Researcher: The target is an outer membrane lipoprotein BamD-like domain-containing protein from unclassified Elusimicrobiota.

Target sequence: MRNFFLALALFIGAMVWLRDWAATGKMDNFIAAREDPDATPAVLDLLARMHDTFGEDELAVHYAKWLIRDYPGWKGEDRTRYRLGLKYEGMGRRDLAKEQFDVLKDSFTHTNYGKLGRIKSDSYRY

Starting nanobody, numbered sequentially: EVQLVESGGGLVQAGGSLRLSCVASGITVADVALAWYRQPPGNERDWVATIGRKYIYYADSVKGRFTVSRDNAKNTLYLQMNSLEPEDTATYYCWDRDNQIWGQGTLVTVSS

Predicted complex (target, then binder):
């Protein structure tokens, strides 16, 4: 019981700290100071996924867009674009979601996320 | 209007080298993410390499043999292909990811 409550308190404290760092821009400064073509996009992807999980839409979008802007061609780009498209859908931004799914359909034809993006793109008939 | 025109394709012997060019108009090559794709005869288009503002990524099948570069003065993207193999035979396309514009392609044939 005591160890469970201590672990929960440490987890909550870590999550609050991480959110404060991201929200104040300290996380962004830390990332930018240590840029690496393989590690940095992995960290941005992780941050986007974590903020998405906790319902922090603006931060999730911020880190996903940073990855896509600065690291086109990174191995996880297709997953990041797909999750960004879904996030935009949940935010009611169908136009921005379609944009991400169209890139997946056209540029990532051989990947699982490219195939998922094609399904989404095809559902957006105009 | 954005246009991409590939050139430099041809017939080359296995082990040889070839440099492809992609001349752009309507965009500045330094400002956009550009990519090389290839389509082997009878197959789907495969990703080869992407050049962003800061970093270049290569497909594993070409890593170490192919090099992407650009000449901003000529607004041109290059693909230097070394140690060519018959499996590299394909039509090579330049692609502007930001505008979703494809070039017309240039054929590379590698003979054994």
């Amino acid at each position: 019981m005591r160890n469970f409550f201590l672990a929960l308190a440490l987890f909550i404290g870590a999550m609050v700290w991480l959110r404060d760092w991201a929200a104040t821009g300290k996380m962004d400064n830390f990332i930018a100071a240590r840029e690496d073509p393989d590690a940095t996009p992995a960290v941005l992807d992780l941050l986007a996924r974590m903020h998405d999980t906790f319902g922090e839409d603006e931060l999730a979008v911020h880190y996903a867009k940073w990855l896509i802007r600065d690291y086109p061609g990174w191995k996880g780009e297709d997953r990041t674009r797909y999750r960004l498209g879904l996030k935009y859908e949940g935010m009611g931004r169908r136009d921005l979601a379609k944009e991400q799914f169209d890139v997946l359909k056209d540029s990532f034809t051989h990947t699982n996320y490219g195939k998922l993006g094609r399904i989404k793109s095809d559902s957006y008939r105009y | 209007e954005v246009q991409l025109v590939e050139s430099g394709g041809g017939l080359v012997q296995a082990g040889g080298s070839l440099r492809l060019s992609c001349v752009a108009s309507g965009i500045t090559v330094a400002d956009v993410a550009l990519a090389w794709y290839r389509q082997p005869p009878g197959n789907e288009r495969d990703w080869v390499a992407t050049i962003g503002r800061k970093y270049i990524y290569y497909a594993d099948s070409v890593k170490g043999r192919f090099t992407v570069s650009r000449d901003n003065a000529k607004n041109t993207l290059y693909l230097q292909m070394n140690s060519l193999e018959p499996e590299d035979t394909a039509t090579y396309y330049c692609w502007d990811r930001d505008n979703q514009i494809w070039g017309q392609g240039t054929l590379v044939t590698v003979s054994s």

Modeller: All structures and binding changes here are computed predictions, unconfirmed by measurement.

Researcher: What does G52P/Y57R/R97K do to the starting nanobody?

Modeller: It is predicted to diminish binding greatly. In CDR2, Y57 lies against the target's Y71–W74 loop and hydrogen-bonds to its P37 backbone, while G52 grazes P72. In CDR3, R97 forms a salt bridge with target E77. The mutant cannot be placed reliably, so its contacts are unknown.

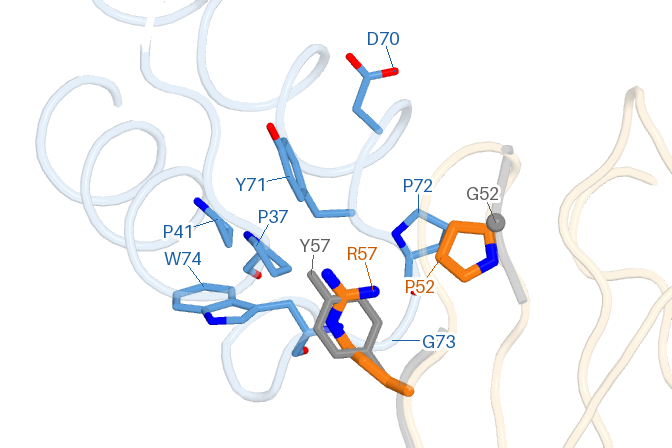
Y57R and G52P overlaid on the earlier pose near P37 and Y71–W74, with old side chains gray, new ones orange and target residues blue. In every panel, a dashed line is a polar contact in that particular model; some don't hold up in repeat predictions, and the text doesn't count them.

Researcher: And R53W/K54S/Y55W, all in CDR2?

Modeller: That is a poorer predicted binder, with an uncertain pose. The binder's R53 and K54 pair with target D70, K54 also pairs with E35, and Y55 rests against P37 and Y71. Removing positive charge beside these acids may be the cost.

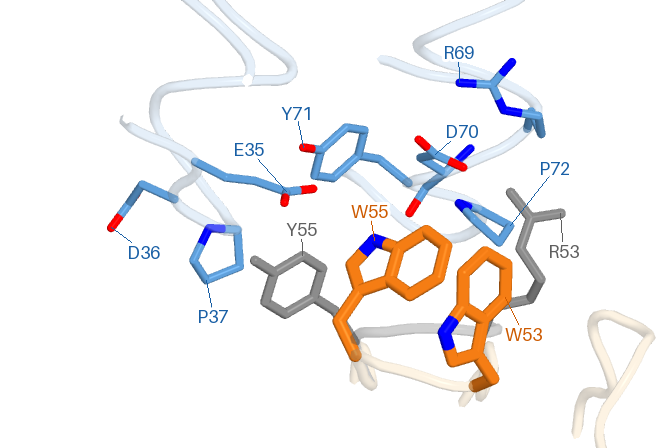
R53W and Y55W overlaid on the earlier pose near target P37, R69, D70 and Y71.

Researcher: What about T50M/R97Y/Q100Y?

Modeller: It is far inferior by the score. The binder's T50 sits against target P72 and G73, and Q100 skims the helix carrying D102, V103 and D106. Larger residues might crowd these spots, and tyrosine cannot keep R97's salt bridge, but no dependable pose shows which matters.

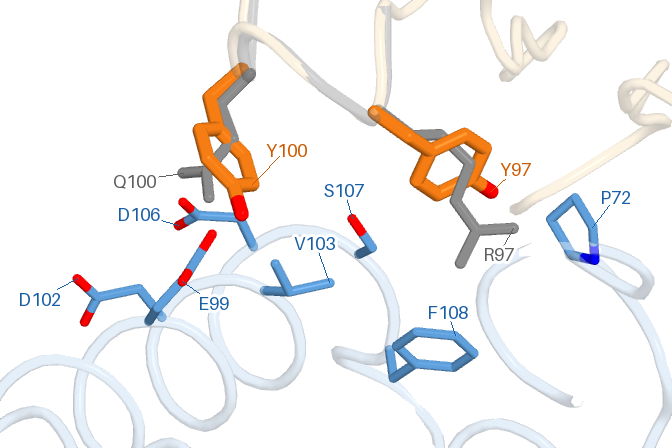
R97Y and Q100Y overlaid on the earlier pose near target V103, D106 and F108.

Researcher: How does R53Y/Y57F fare?

Modeller: It is predicted to bind much more weakly, with no clear placement. Phenylalanine keeps Y57's ring but lacks the hydroxyl that presumably bonds to target P37. R53's charge goes too, so the effects are entangled.

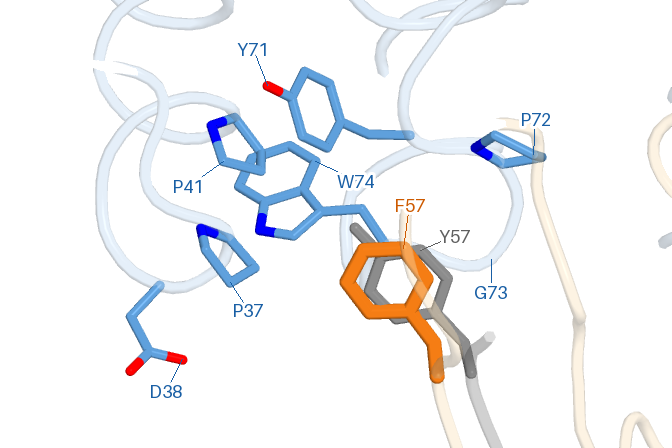
Y57F beside target P37 and Y71–W74.

Researcher: What happens with Y55F/R97W?

Modeller: This is predicted to boost binding and becomes the reference. F55 keeps the tyrosine's contacts with target P37 and Y71 and adds E35 and D36. W97 gives up the E77 salt bridge but spreads across P72, E77, R81, S107 and F108. Broader contact and less repulsion from target R81 may both help. The binder's framework also reaches T109, while its R53 loses the bridge to D70.

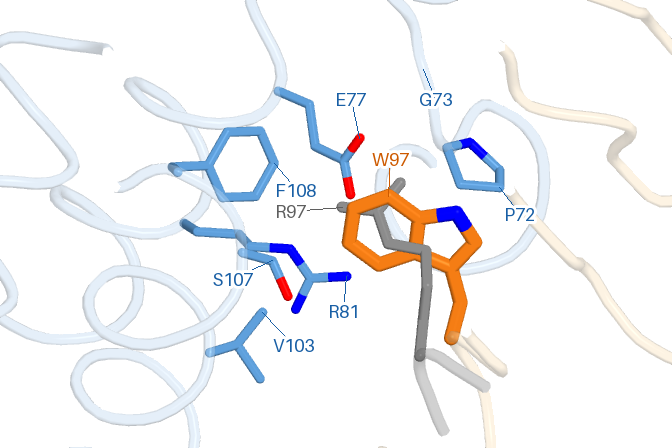
R97W among target P72, E77, R81, S107 and F108.

Researcher: And V29I/W97Y/D98L on that reference?

Modeller: The combination is computed to be unfavorable. Binder positions 29 and 98 have no lasting target contact before or after. Y97 retains only P72 from the tryptophan's broad footprint, the likeliest explanation. The binder's E44 also leaves target T109, and R53 loses a hydrogen bond to the R69 backbone.

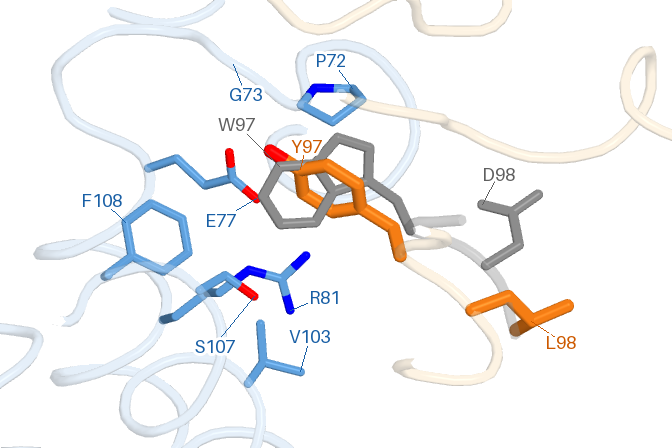
W97Y and D98L near target P72, E77, R81 and F108.

Researcher: What about R53K/F55I/Y57F?

Modeller: Predicted binding is greatly diminished, and the pose is unresolved. Though conservative, these mutations alter R53's grip on target R69, remove F55's ring from beside P37 and Y71, and delete Y57's hydroxyl.

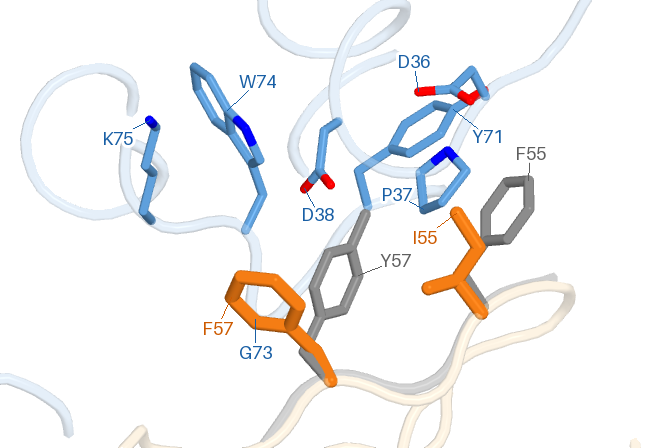
Y57F and F55I overlaid on the earlier pose near target P37, Y71 and W74.

Researcher: And R53Y/Y57F/Q100Y?

Modeller: It is a much poorer predicted binder, lacking a trustworthy pose. It repeats the earlier R53Y/Y57F pair and replaces Q100, which now touches target V103. That extra tyrosine offers no apparent rescue.

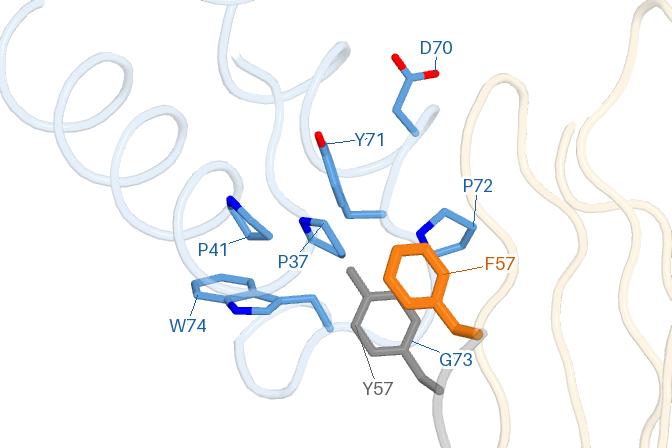
Y57F next to target P37, Y71, P72 and W74.

Researcher: How about Y57F/W97P?

Modeller: By the score it is far inferior, and its placement is uncertain. The binder's R53 is untouched this time, but proline removes the large ring lying between target P72 and F108 and may distort CDR3. Y57F therefore cannot take the blame alone.

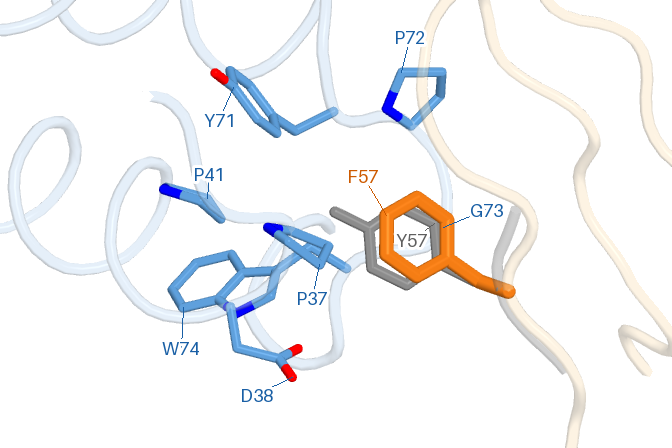
Y57F overlaid on the earlier pose near target P37 and Y71–W74.

Researcher: What does T50K/K54P do?

Modeller: It is computed to be strongly unfavorable, without a reliable complex. Lysine may be too long for T50's place against target P72 and G73. Proline cannot make K54's salt bridges to E35 and D70 and could bend CDR2.

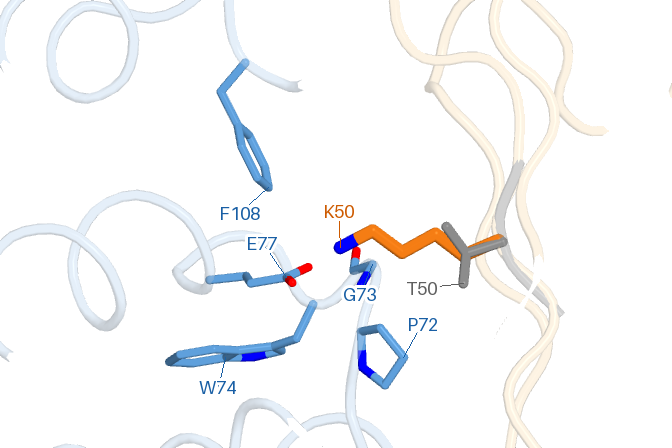
T50K overlaid on the earlier pose near target P72, G73 and E77.

Researcher: And K54Y/Y57S?

Modeller: This mutant is predicted to bind far more weakly, and its contacts cannot be trusted. K54's charge disappears from beside target E35 and D70. Serine has a hydroxyl, but is probably too short to replace Y57 along the Y71–W74 loop.

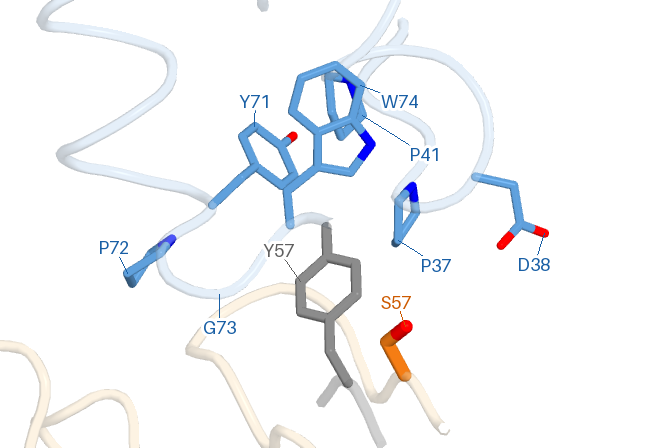
Y57S beside target P37 and Y71–W74.

Researcher: What about A33I/W95H/Q100R?

Modeller: It is predicted to bind more tightly and takes over as the reference. In CDR1, I33 touches target P72 as alanine did. H95 hydrogen-bonds to S107, which tryptophan only brushed. R100 extends from V103 to D102 and D106, forming a salt bridge with D106, so positive charge seems to suit this acidic helix.

The binder's W97 also gains hydrogen bonds to E77 and S107, and D98 pairs with target R81, although the framework contacts with T109 go. The mutations share the credit.

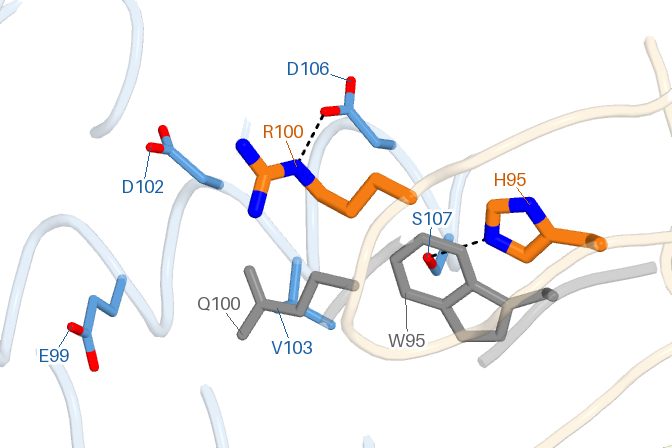
Q100R and W95H near target D102, V103, D106 and S107.

Researcher: How does K54N/Y57N compare?

Modeller: It is computed to be highly unfavorable, with no settled pose. Asparagine can hydrogen-bond, but supplies neither K54's charge for target E35 and D70 nor Y57's broad ring for the neighboring loop.

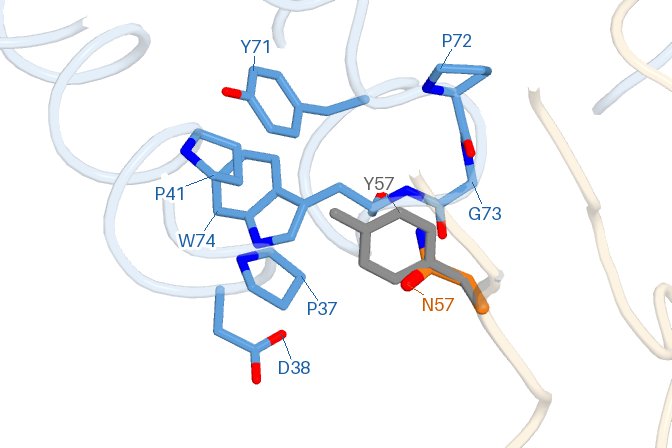
Y57N overlaid on the earlier pose near target P37 and Y71–W74.

Researcher: And I33M/F55I?

Modeller: A large drop in binding is predicted. The binder's I33 meets target P72, and F55 meets E35, P37 and Y71. Both replacements stay hydrophobic, so shape may matter, but the mutant's placement is too uncertain to tell.

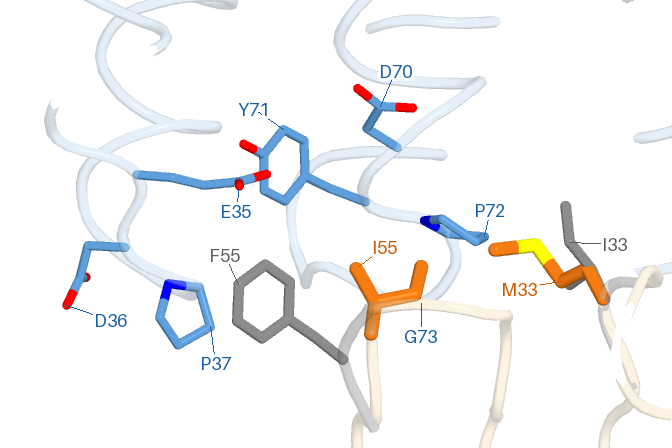
F55I and I33M overlaid on the earlier pose near target P37, Y71 and P72.

Researcher: What about K54Y/Y57N/D98G?

Modeller: That is a far poorer predicted binder, again without a credible pose. Besides replacing K54 and Y57, it removes the binder's D98 salt bridge to target R81, so both CDR2 and CDR3 probably lose their hold.

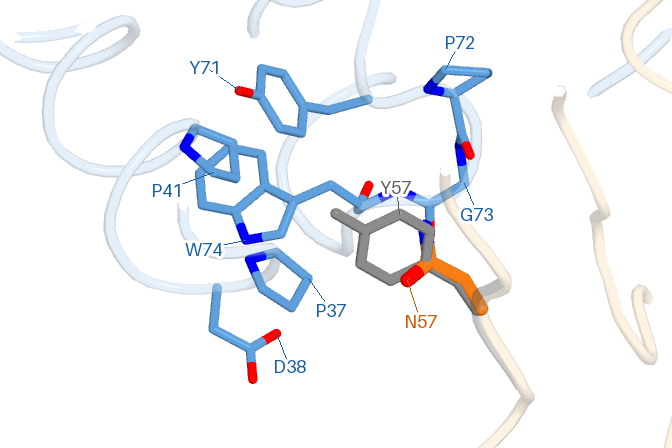
Y57N overlaid on the earlier pose beside target P37, Y71 and W74.

Researcher: What happens with I33A/W97R?

Modeller: It is superior by the score and becomes the reference. Both positions return to their starting residues. A33 still touches target P72. R97 trades tryptophan's hydrogen bonds to E77 and S107 for the E77 salt bridge, keeps F108 and adds V103. Arginine may fit better now that the binder's D98 pairs with the nearby positive R81, though I33A could also contribute.

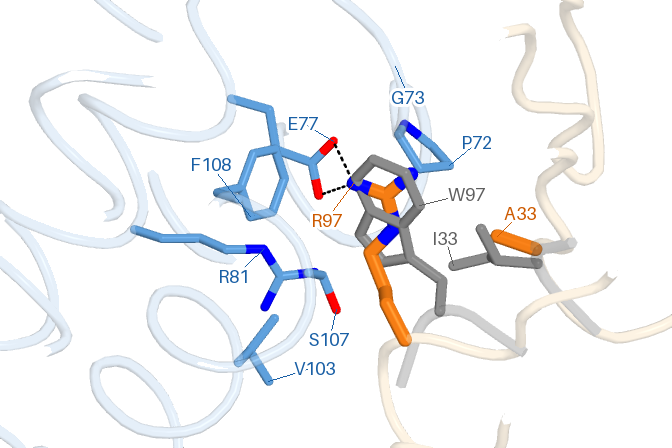
W97R and I33A near target P72, E77, V103 and F108.

Researcher: And F55I/Y57R?

Modeller: It is predicted to diminish binding sharply. I55 keeps target Y71 but loses P37. R57 retains only G73 and W74, giving up P37, Y71, P72 and the backbone hydrogen bond. The binder's K54 also stops resting against E35. This suggests that the aromatic pair holds CDR2 against both target loops.

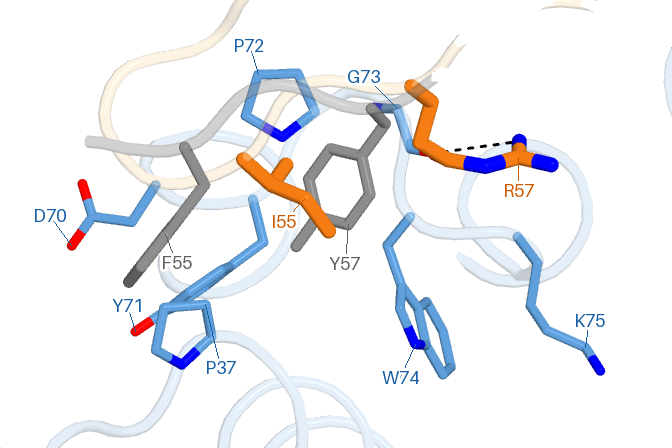
Y57R and F55I near target P37 and Y71–W74.

Researcher: Which design is best overall?

Modeller: The reference reached with I33A/W97R, which differs from the start by Y55F/W95H/Q100R. It is a far better predicted binder, with a confidently modelled interface.

Final sequence: EVQLVESGGGLVQAGGSLRLSCVASGITVADVALAWYRQPPGNERDWVATIGRKFIYYADSVKGRFTVSRDNAKNTLYLQMNSLEPEDTATYYCHDRDNRIWGQGTLVTVSS

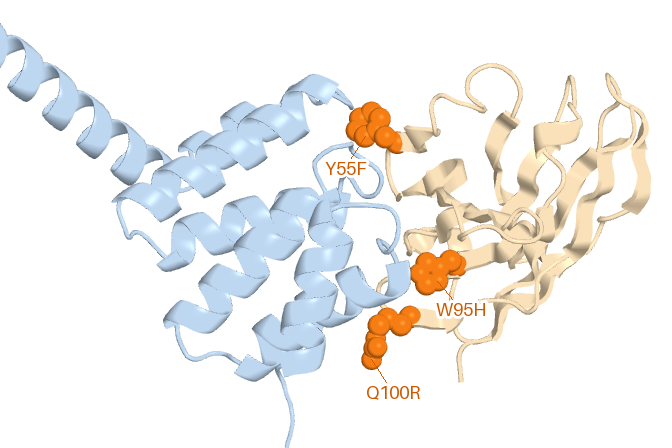
The whole final complex, with the target pale blue, the binder pale orange and side chains that differ from the start as orange spheres.

Researcher: What does this target want from a binder?

Modeller: Against target P37 and the Y71–W74 loop, the predictions favor aromatic binder residues, F55 and Y57, with small ones at 33 and 50. They favor charges matched to the target's: K54 for E35 and D70, R97 for E77, D98 for R81 and R100 for D106. Hydrogen bonds complete the interface, from the binder's H95 and Y37 to S107 and from W102 to D106.

They disfavor replacing Y57, even with phenylalanine, removing K54's charge, putting isoleucine at 55, lengthening T50 and adding prolines to the binding loops. Every mutation came with others, so each single-position preference remains an inference.